# Designing a minibinder against TrmO

The target is tRNA (N6-threonylcarbamoyladenosine(37)-N6)-methyltransferase TrmO from Candidatus Lokiarchaeota archaeon, or possibly one domain of it.

Target sequence: MLHISNTDSHFSNSIVFDEIGYVKNNFKSPTDALELRKYESLLIIYPEFEEGLQKIEENEYLQILFNFHKESNSQLKDSTYNGKLRGIFSSRCCKRPNKIGLTTVKLLARDGRVLRVKGLDALDGSPVLDIKPLCGILDGKFDF

Starting binder: MSYEDYTGPEDPDLRILTLFFLFKNGDLSLAELNEAADAMAGNEDFRNLLESGDIDLQYVTDEERAELAAFVAYVRDEVRAARQ

Computed backbone of the complex, before any changes:
Amino acid sequence: MLHISNTDSHFSNSIVFDEIGYVKNNFKSPTDALELRKYESLLIIYPEFEEGLQKIEENEYLQILFNFHKESNSQLKDSTYNGKLRGIFSSRCCKRPNKIGLTTVKLLARDGRVLRVKGLDALDGSPVLDIKPLCGILDGKFDF
Amino acid sequence: MSYEDYTGPEDPDLRILTLFFLFKNGDLSLAELNEAADAMAGNEDFRNLLESGDIDLQYVTDEERAELAAFVAYVRDEVRAARQ
Repeated sequence: MLHISNTDSHFSNSIVFDEIGYVKNNFKSPTDALELRKYESLLIIYPEFEEGLQKIEENEYLQILFNFHKESNSQLKDSTYNGKLRGIFSSRCCKRPNKIGLTTVKLLARDGRVLRVKGLDALDGSPVLDIKPLCGILDGKFDF
Repeated sequence: MSYEDYTGPEDPDLRILTLFFLFKNGDLSLAELNEAADAMAGNEDFRNLLESGDIDLQYVTDEERAELAAFVAYVRDEVRAARQ
């Protein structure tokens, strides 16, 4: 069970997440996220969550929530893109309070509990927290 | 239905890698591994991949390469025995 906590929390409350699987690829240390998106990864889903994968292969694109498990630093401001300072929540930087990554990937194949995906910017061994289909009305062009 | 880049569940590279990681995790017993390998013994692409040993390494760390090679050799022998 993965325990994700805020290192700067003023409150003692924690939220506990069960990781549902992990990432396999050939990237073990921090690498440029845009470069990682060019490559494929496997998602190895644990057996207790297998039923949740029913019909997942009907979805060309998935959103993967994962943990930046090798990142220990947090900051509330980020200047890594073009030197422009912005709050961490206006950024995709991994140095964020709960280290949650969210990436849209292409589903290439499924063999039971193993998914082959392209575009994931997670390192080898990264815990998978959740998977959602890319939903046009929720994640695409909005018509409010 | 499928989309253009979906390779389906009949991908022999994915099948071997699935068996490898599930066995490595302890999610498959040796008996379950043998049964899964035997079920694929009639698949020509699967057999050809085992014989060549050219498994896609993009999902495998350098530390795992020797373990994967030994795993492939084991499955190859199991498949050979199943076909007689």

All structures and binding effects described here come from computation rather than from measurements at the bench.

## The N-terminal loop, helix 1 and neighbouring contacts

The first mutant is D5Y/Y6V/L22Y/D27W, and its predicted consequence for complex formation is a large loss. In the starting baseline, binder D5 and D27 form salt bridges with target K106 and R113, and neither aromatic replacement keeps the charge. That may contribute, but the mutant cannot be placed reliably on the target.

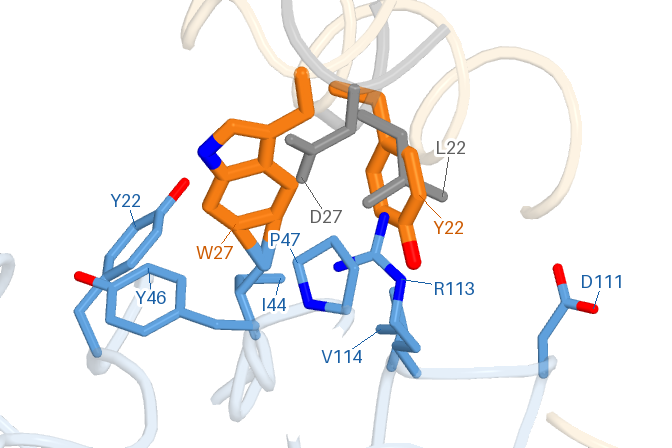
D27W and L22Y near target P47 and R113, with old side chains gray, new ones orange and target residues blue. Dashes in these pictures mark polar contacts in a single prediction; the text follows the consensus of the predictions, so the two can differ.

With D27N/E64I, interaction is expected to be strongly disfavoured. The bound geometry is uncertain, but both substitutions remove acids that pair with the target, at R113 and K24 respectively. Asparagine is about the size of aspartate, so charge is the likelier issue at position 27.

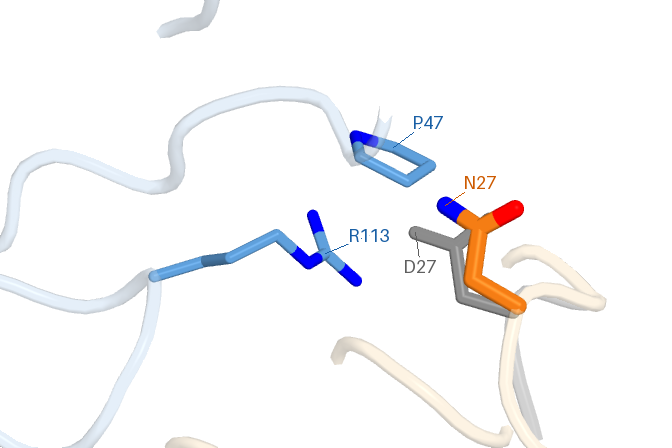
D27N laid onto the baseline pose, beside target P47 and R113.

In this binder, F21D/Y59H sharply reduces predicted binding. No dependable complex emerges. Binder F21 normally covers target K24, L42 and I44, a largely nonpolar surface where burying a carboxylate should be costly. Y59H also removes the tyrosine that hydrogen-bonds to target E40 and R116.

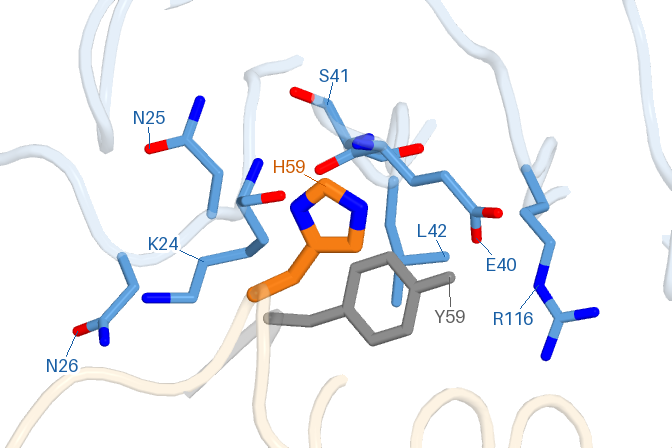
Y59H laid onto the baseline pose, among target E40, S41, L42 and R116.

For Y3R/N25D, the computed consequence is a gain, and this becomes the baseline. Binder R3 keeps a hydrogen bond to the target backbone at N59 and trades the one at L107 for one at E57. Binder D25 retains the hydrogen bond to target Y22, perhaps strengthening it as a charged acceptor, though either substitution could be responsible.

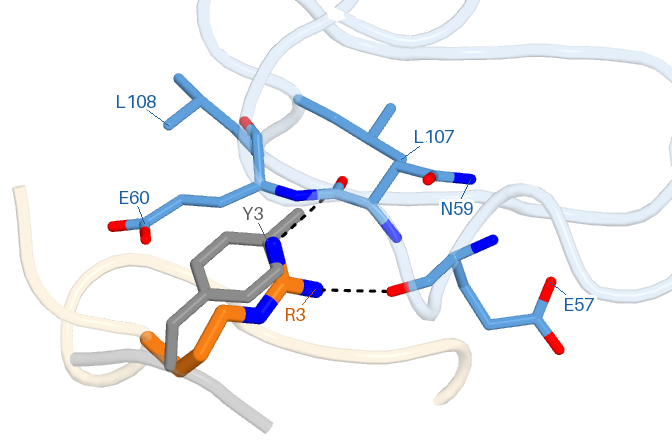
Y3R beside target E57, N59, E60 and L107.

Under D27Y/Y59S, interaction is predicted to be heavily disfavoured. Without a trustworthy pose, only the old contacts offer clues. Tyrosine cannot replace the salt bridge to target R113, and serine is probably too small to cover target E40, S41, L42 and R116 as binder Y59 does.

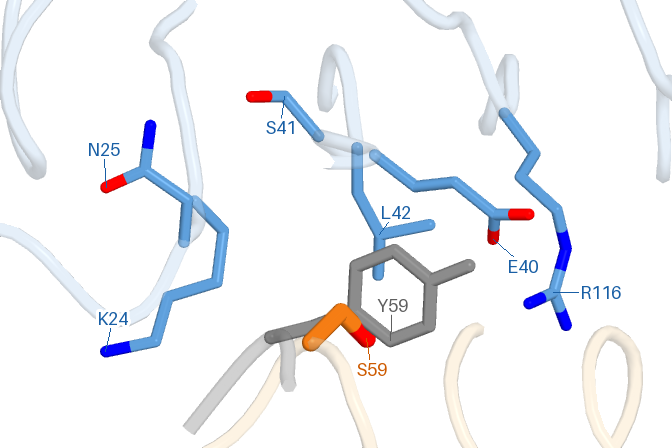
Y59S with target E40, S41, L42 and R116.

D5G/T18R reduces modelled binding. Glycine gives up the salt bridge to target K106. Binder R18 still lies against target D111 and V114, but loses threonine's hydrogen bond to D111 and forms no salt bridge in return. Putting a base near an acid does not guarantee that they pair.

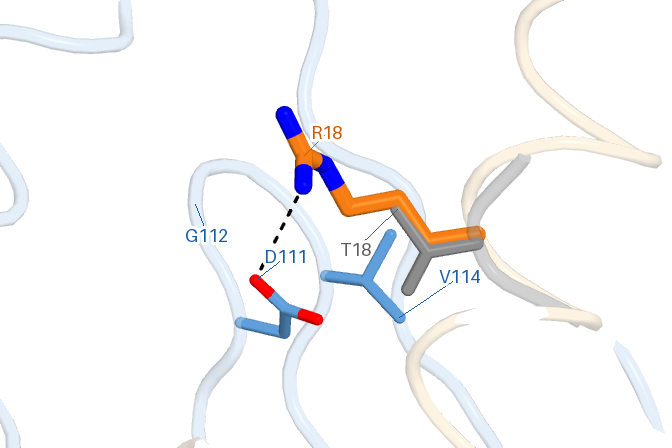
T18R next to target D111, G112 and V114.

## The loop around binder position 59

The predicted result of R15K/Y59N is a loss in complex formation. Binder K15 preserves the salt bridge to target D111, whereas binder N59 keeps contact with target S41 and L42 but loses E40 and R116. The smaller footprint at 59 looks like the more probable cause.

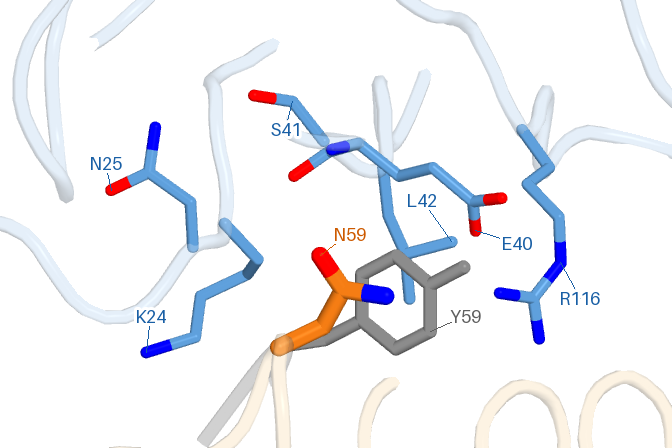
Y59N near target E40, S41, L42 and R116.

With E10K/Y59F, interaction is expected to be favoured, and both substitutions join the baseline. Binder F59 covers the same target residues as tyrosine without the hydrogen bond to E40, suggesting that the ring matters more than the hydroxyl. Target R116 also gains contact with binder L14 and a salt bridge with binder D56. Binder position 10 makes no persistent contact before or after, though its charge reversal could contribute.

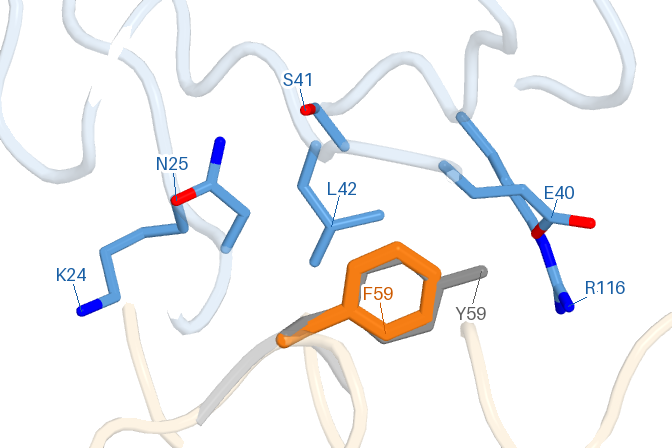
Y59F alongside target E40, S41, L42 and R116.

F59L/E63P lowers predicted binding. Leucine remains hydrophobic but no longer reaches target R116. Proline removes the salt bridge to target K28 and may also disturb binder helix 4, so either change could account for the decline.

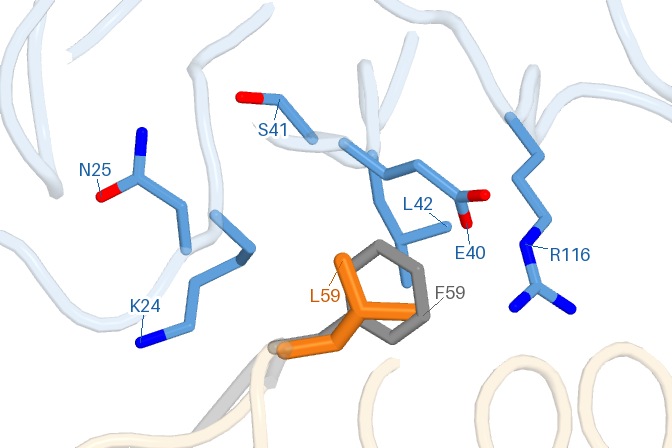
F59L among target E40, S41, L42 and R116.

## Around target D111, R113 and R116

For S2R/L14R/L57V/E64D, the computed consequence is a large loss. No reliable arrangement is found. Binder L14 sits against target A109, R110, D111 and R116, where another arginine could be repelled despite the nearby acid. Shortening binder E64 may also strain its salt bridge to target K24.

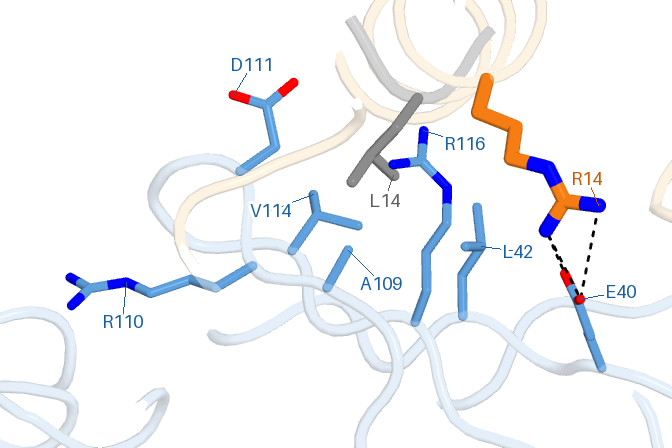
L14R with target A109, R110, D111 and R116.

Under R3Y/L22R/D25T/Q58R, interaction is predicted to be strongly disfavoured. Binder R22 puts a positive charge beside target R113, where leucine had rested. Binder R58 gains a salt bridge to target E40 but comes close to target R116, and binder T25 loses the hydrogen bond to target Y22. Repulsion and the missing bond plausibly outweigh the new ion pair.

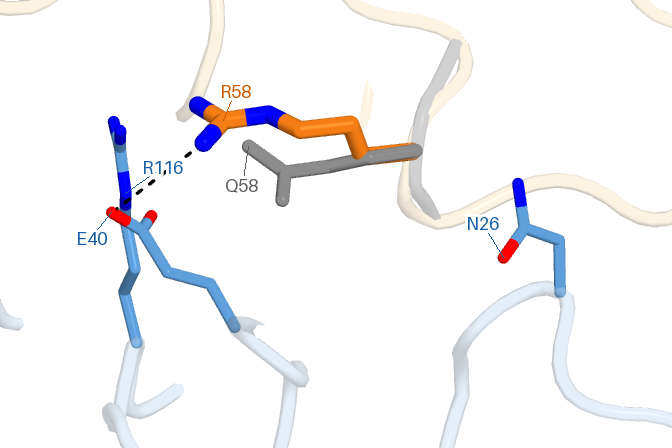
Q58R near target N26, E40 and R116.

In this binder, D13N/R15H/K24R/E35A boosts predicted binding, and the whole set is carried forward. Binder H15 replaces the salt bridge to target D111 with a hydrogen bond. Binder R24 adds a hydrogen bond to target Y22, despite lying near the like-charged target K24. Binder positions 13 and 35 have no lasting target contact, and the gain cannot be assigned to any one substitution.

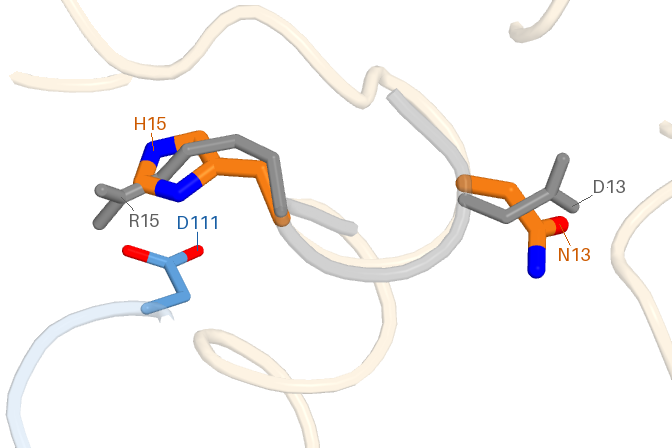
R15H and D13N shown with target D111.

## The surface around target K24 and L42

The expected consequence of F21D/L57V is a large loss in complex formation. The mutant's placement is uncertain, but in the baseline binder L57 only grazes target N26, while binder F21 covers target K24, L42 and I44. Exchanging that ring for a small acid is the main suspect.

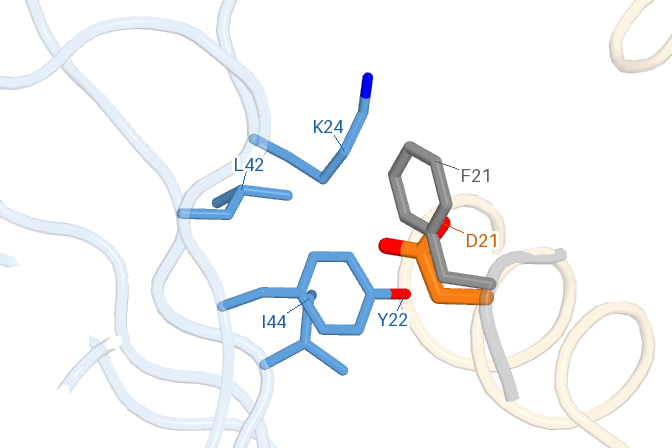
F21D laid onto the baseline pose, beside target Y22, K24, L42 and I44.

With D11E/F59H, the modelled interaction is disfavoured. Binder E11 maintains the salt bridge to target R116, but binder H59 loses the ring's contact with that arginine. Asparagine and leucine at 59 lose it too, which suggests that a six-membered aromatic ring spans this patch better.

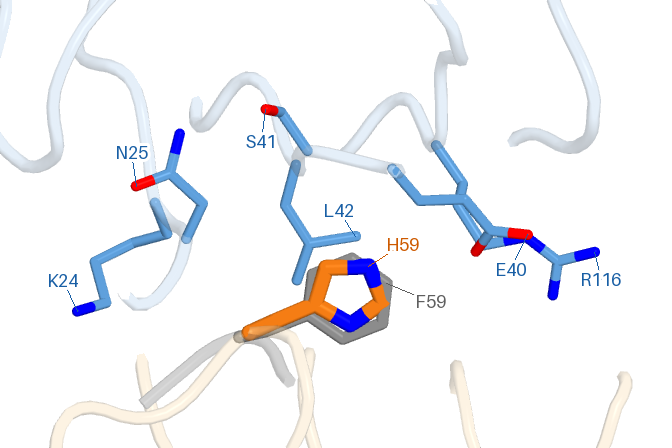
F59H next to target E40, S41, L42 and R116.

L17I/F21M/L22A/D25R greatly reduces predicted binding. Binder M21 meets target Y22 and K24 but leaves L42 and I44, and binder A22 no longer reaches target R113. Binder R25 hydrogen-bonds to target Y46 instead of Y22, while binder T18 loses its bond to target D111. Helix 1 appears to fit less well along much of its face.

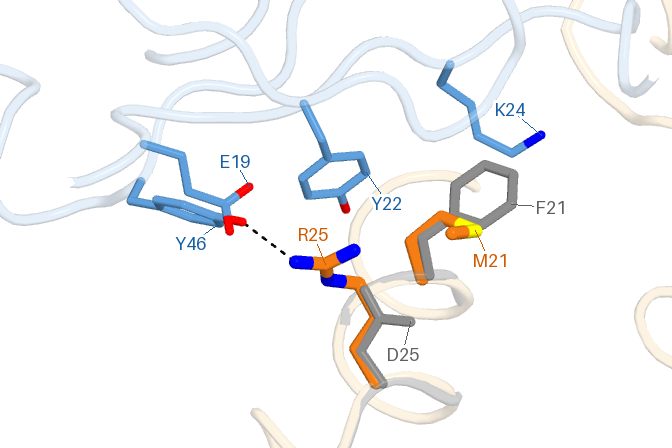
F21M and D25R near target Y22, K24 and Y46, with the old binder laid onto the new pose.

For P9L/T61K, the predicted consequence is a loss. Neither residue at binder position 9 holds a target contact, and binder K61 stays against target K28 and D124 while adding a salt bridge to D124. The contacts do not explain this result.

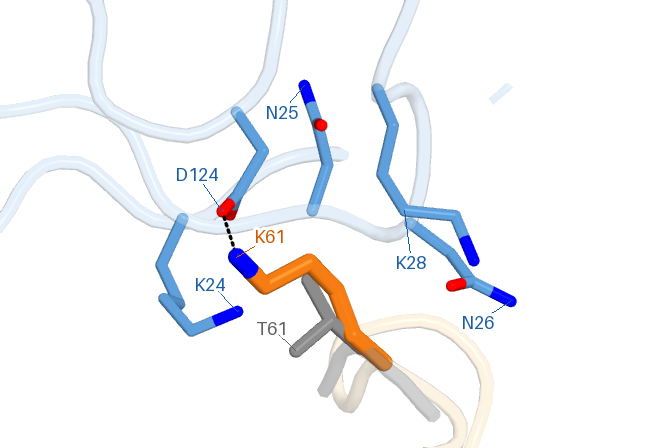
T61K beside target K28 and D124.

## The interface as a whole

The best design is the baseline reached with D13N/R15H/K24R/E35A, which also carries Y3R/N25D and E10K/Y59F. It is predicted to bind far better than the starting binder, and its interface is modelled with confidence.

Final sequence: MSREDYTGPKDPNLHILTLFFLFRDGDLSLAELNAAADAMAGNEDFRNLLESGDIDLQFVTDEERAELAAFVAYVRDEVRAARQ

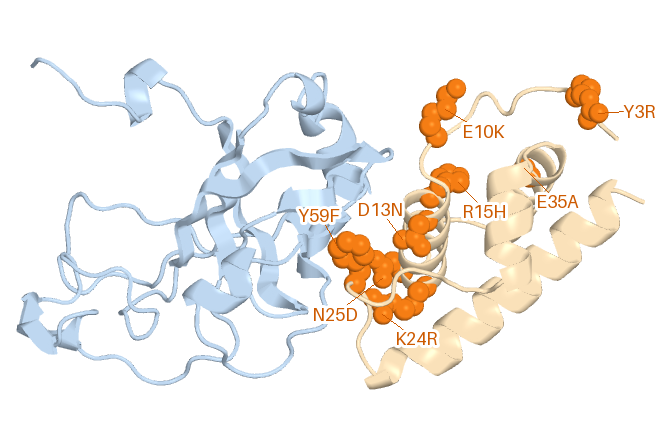
The final complex, with the target pale blue, the binder pale orange and side chains that differ from the start as orange spheres.

Every mutant combines substitutions, so preferences at single positions are inferences. The predictions favour a hydrophobic centre around target L42, built from binder L14, F21 and F59. Phenylalanine at 21 extends to target K24 and I44, and the ring at 59 reaches target R116 without needing a hydroxyl.

Around that centre, they favour acids facing the target's bases: binder D11 with target R116, D27 with R113, E63 with K28 and E64 with K24. They also favour hydrogen-bonding side chains, with binder H15 and T18 facing target D111, and binder R24 and D25 facing target Y22. Binder L22 supplies an uncharged surface for target R113, and binder Q58 pairs backbone to backbone with target N26.

The predictions argue against an acid at binder 21, smaller side chains at 59, removing the charge at 27, and arginines at 14, 22 or 58, beside the target's own. An added salt bridge alone is no assurance of better predicted binding.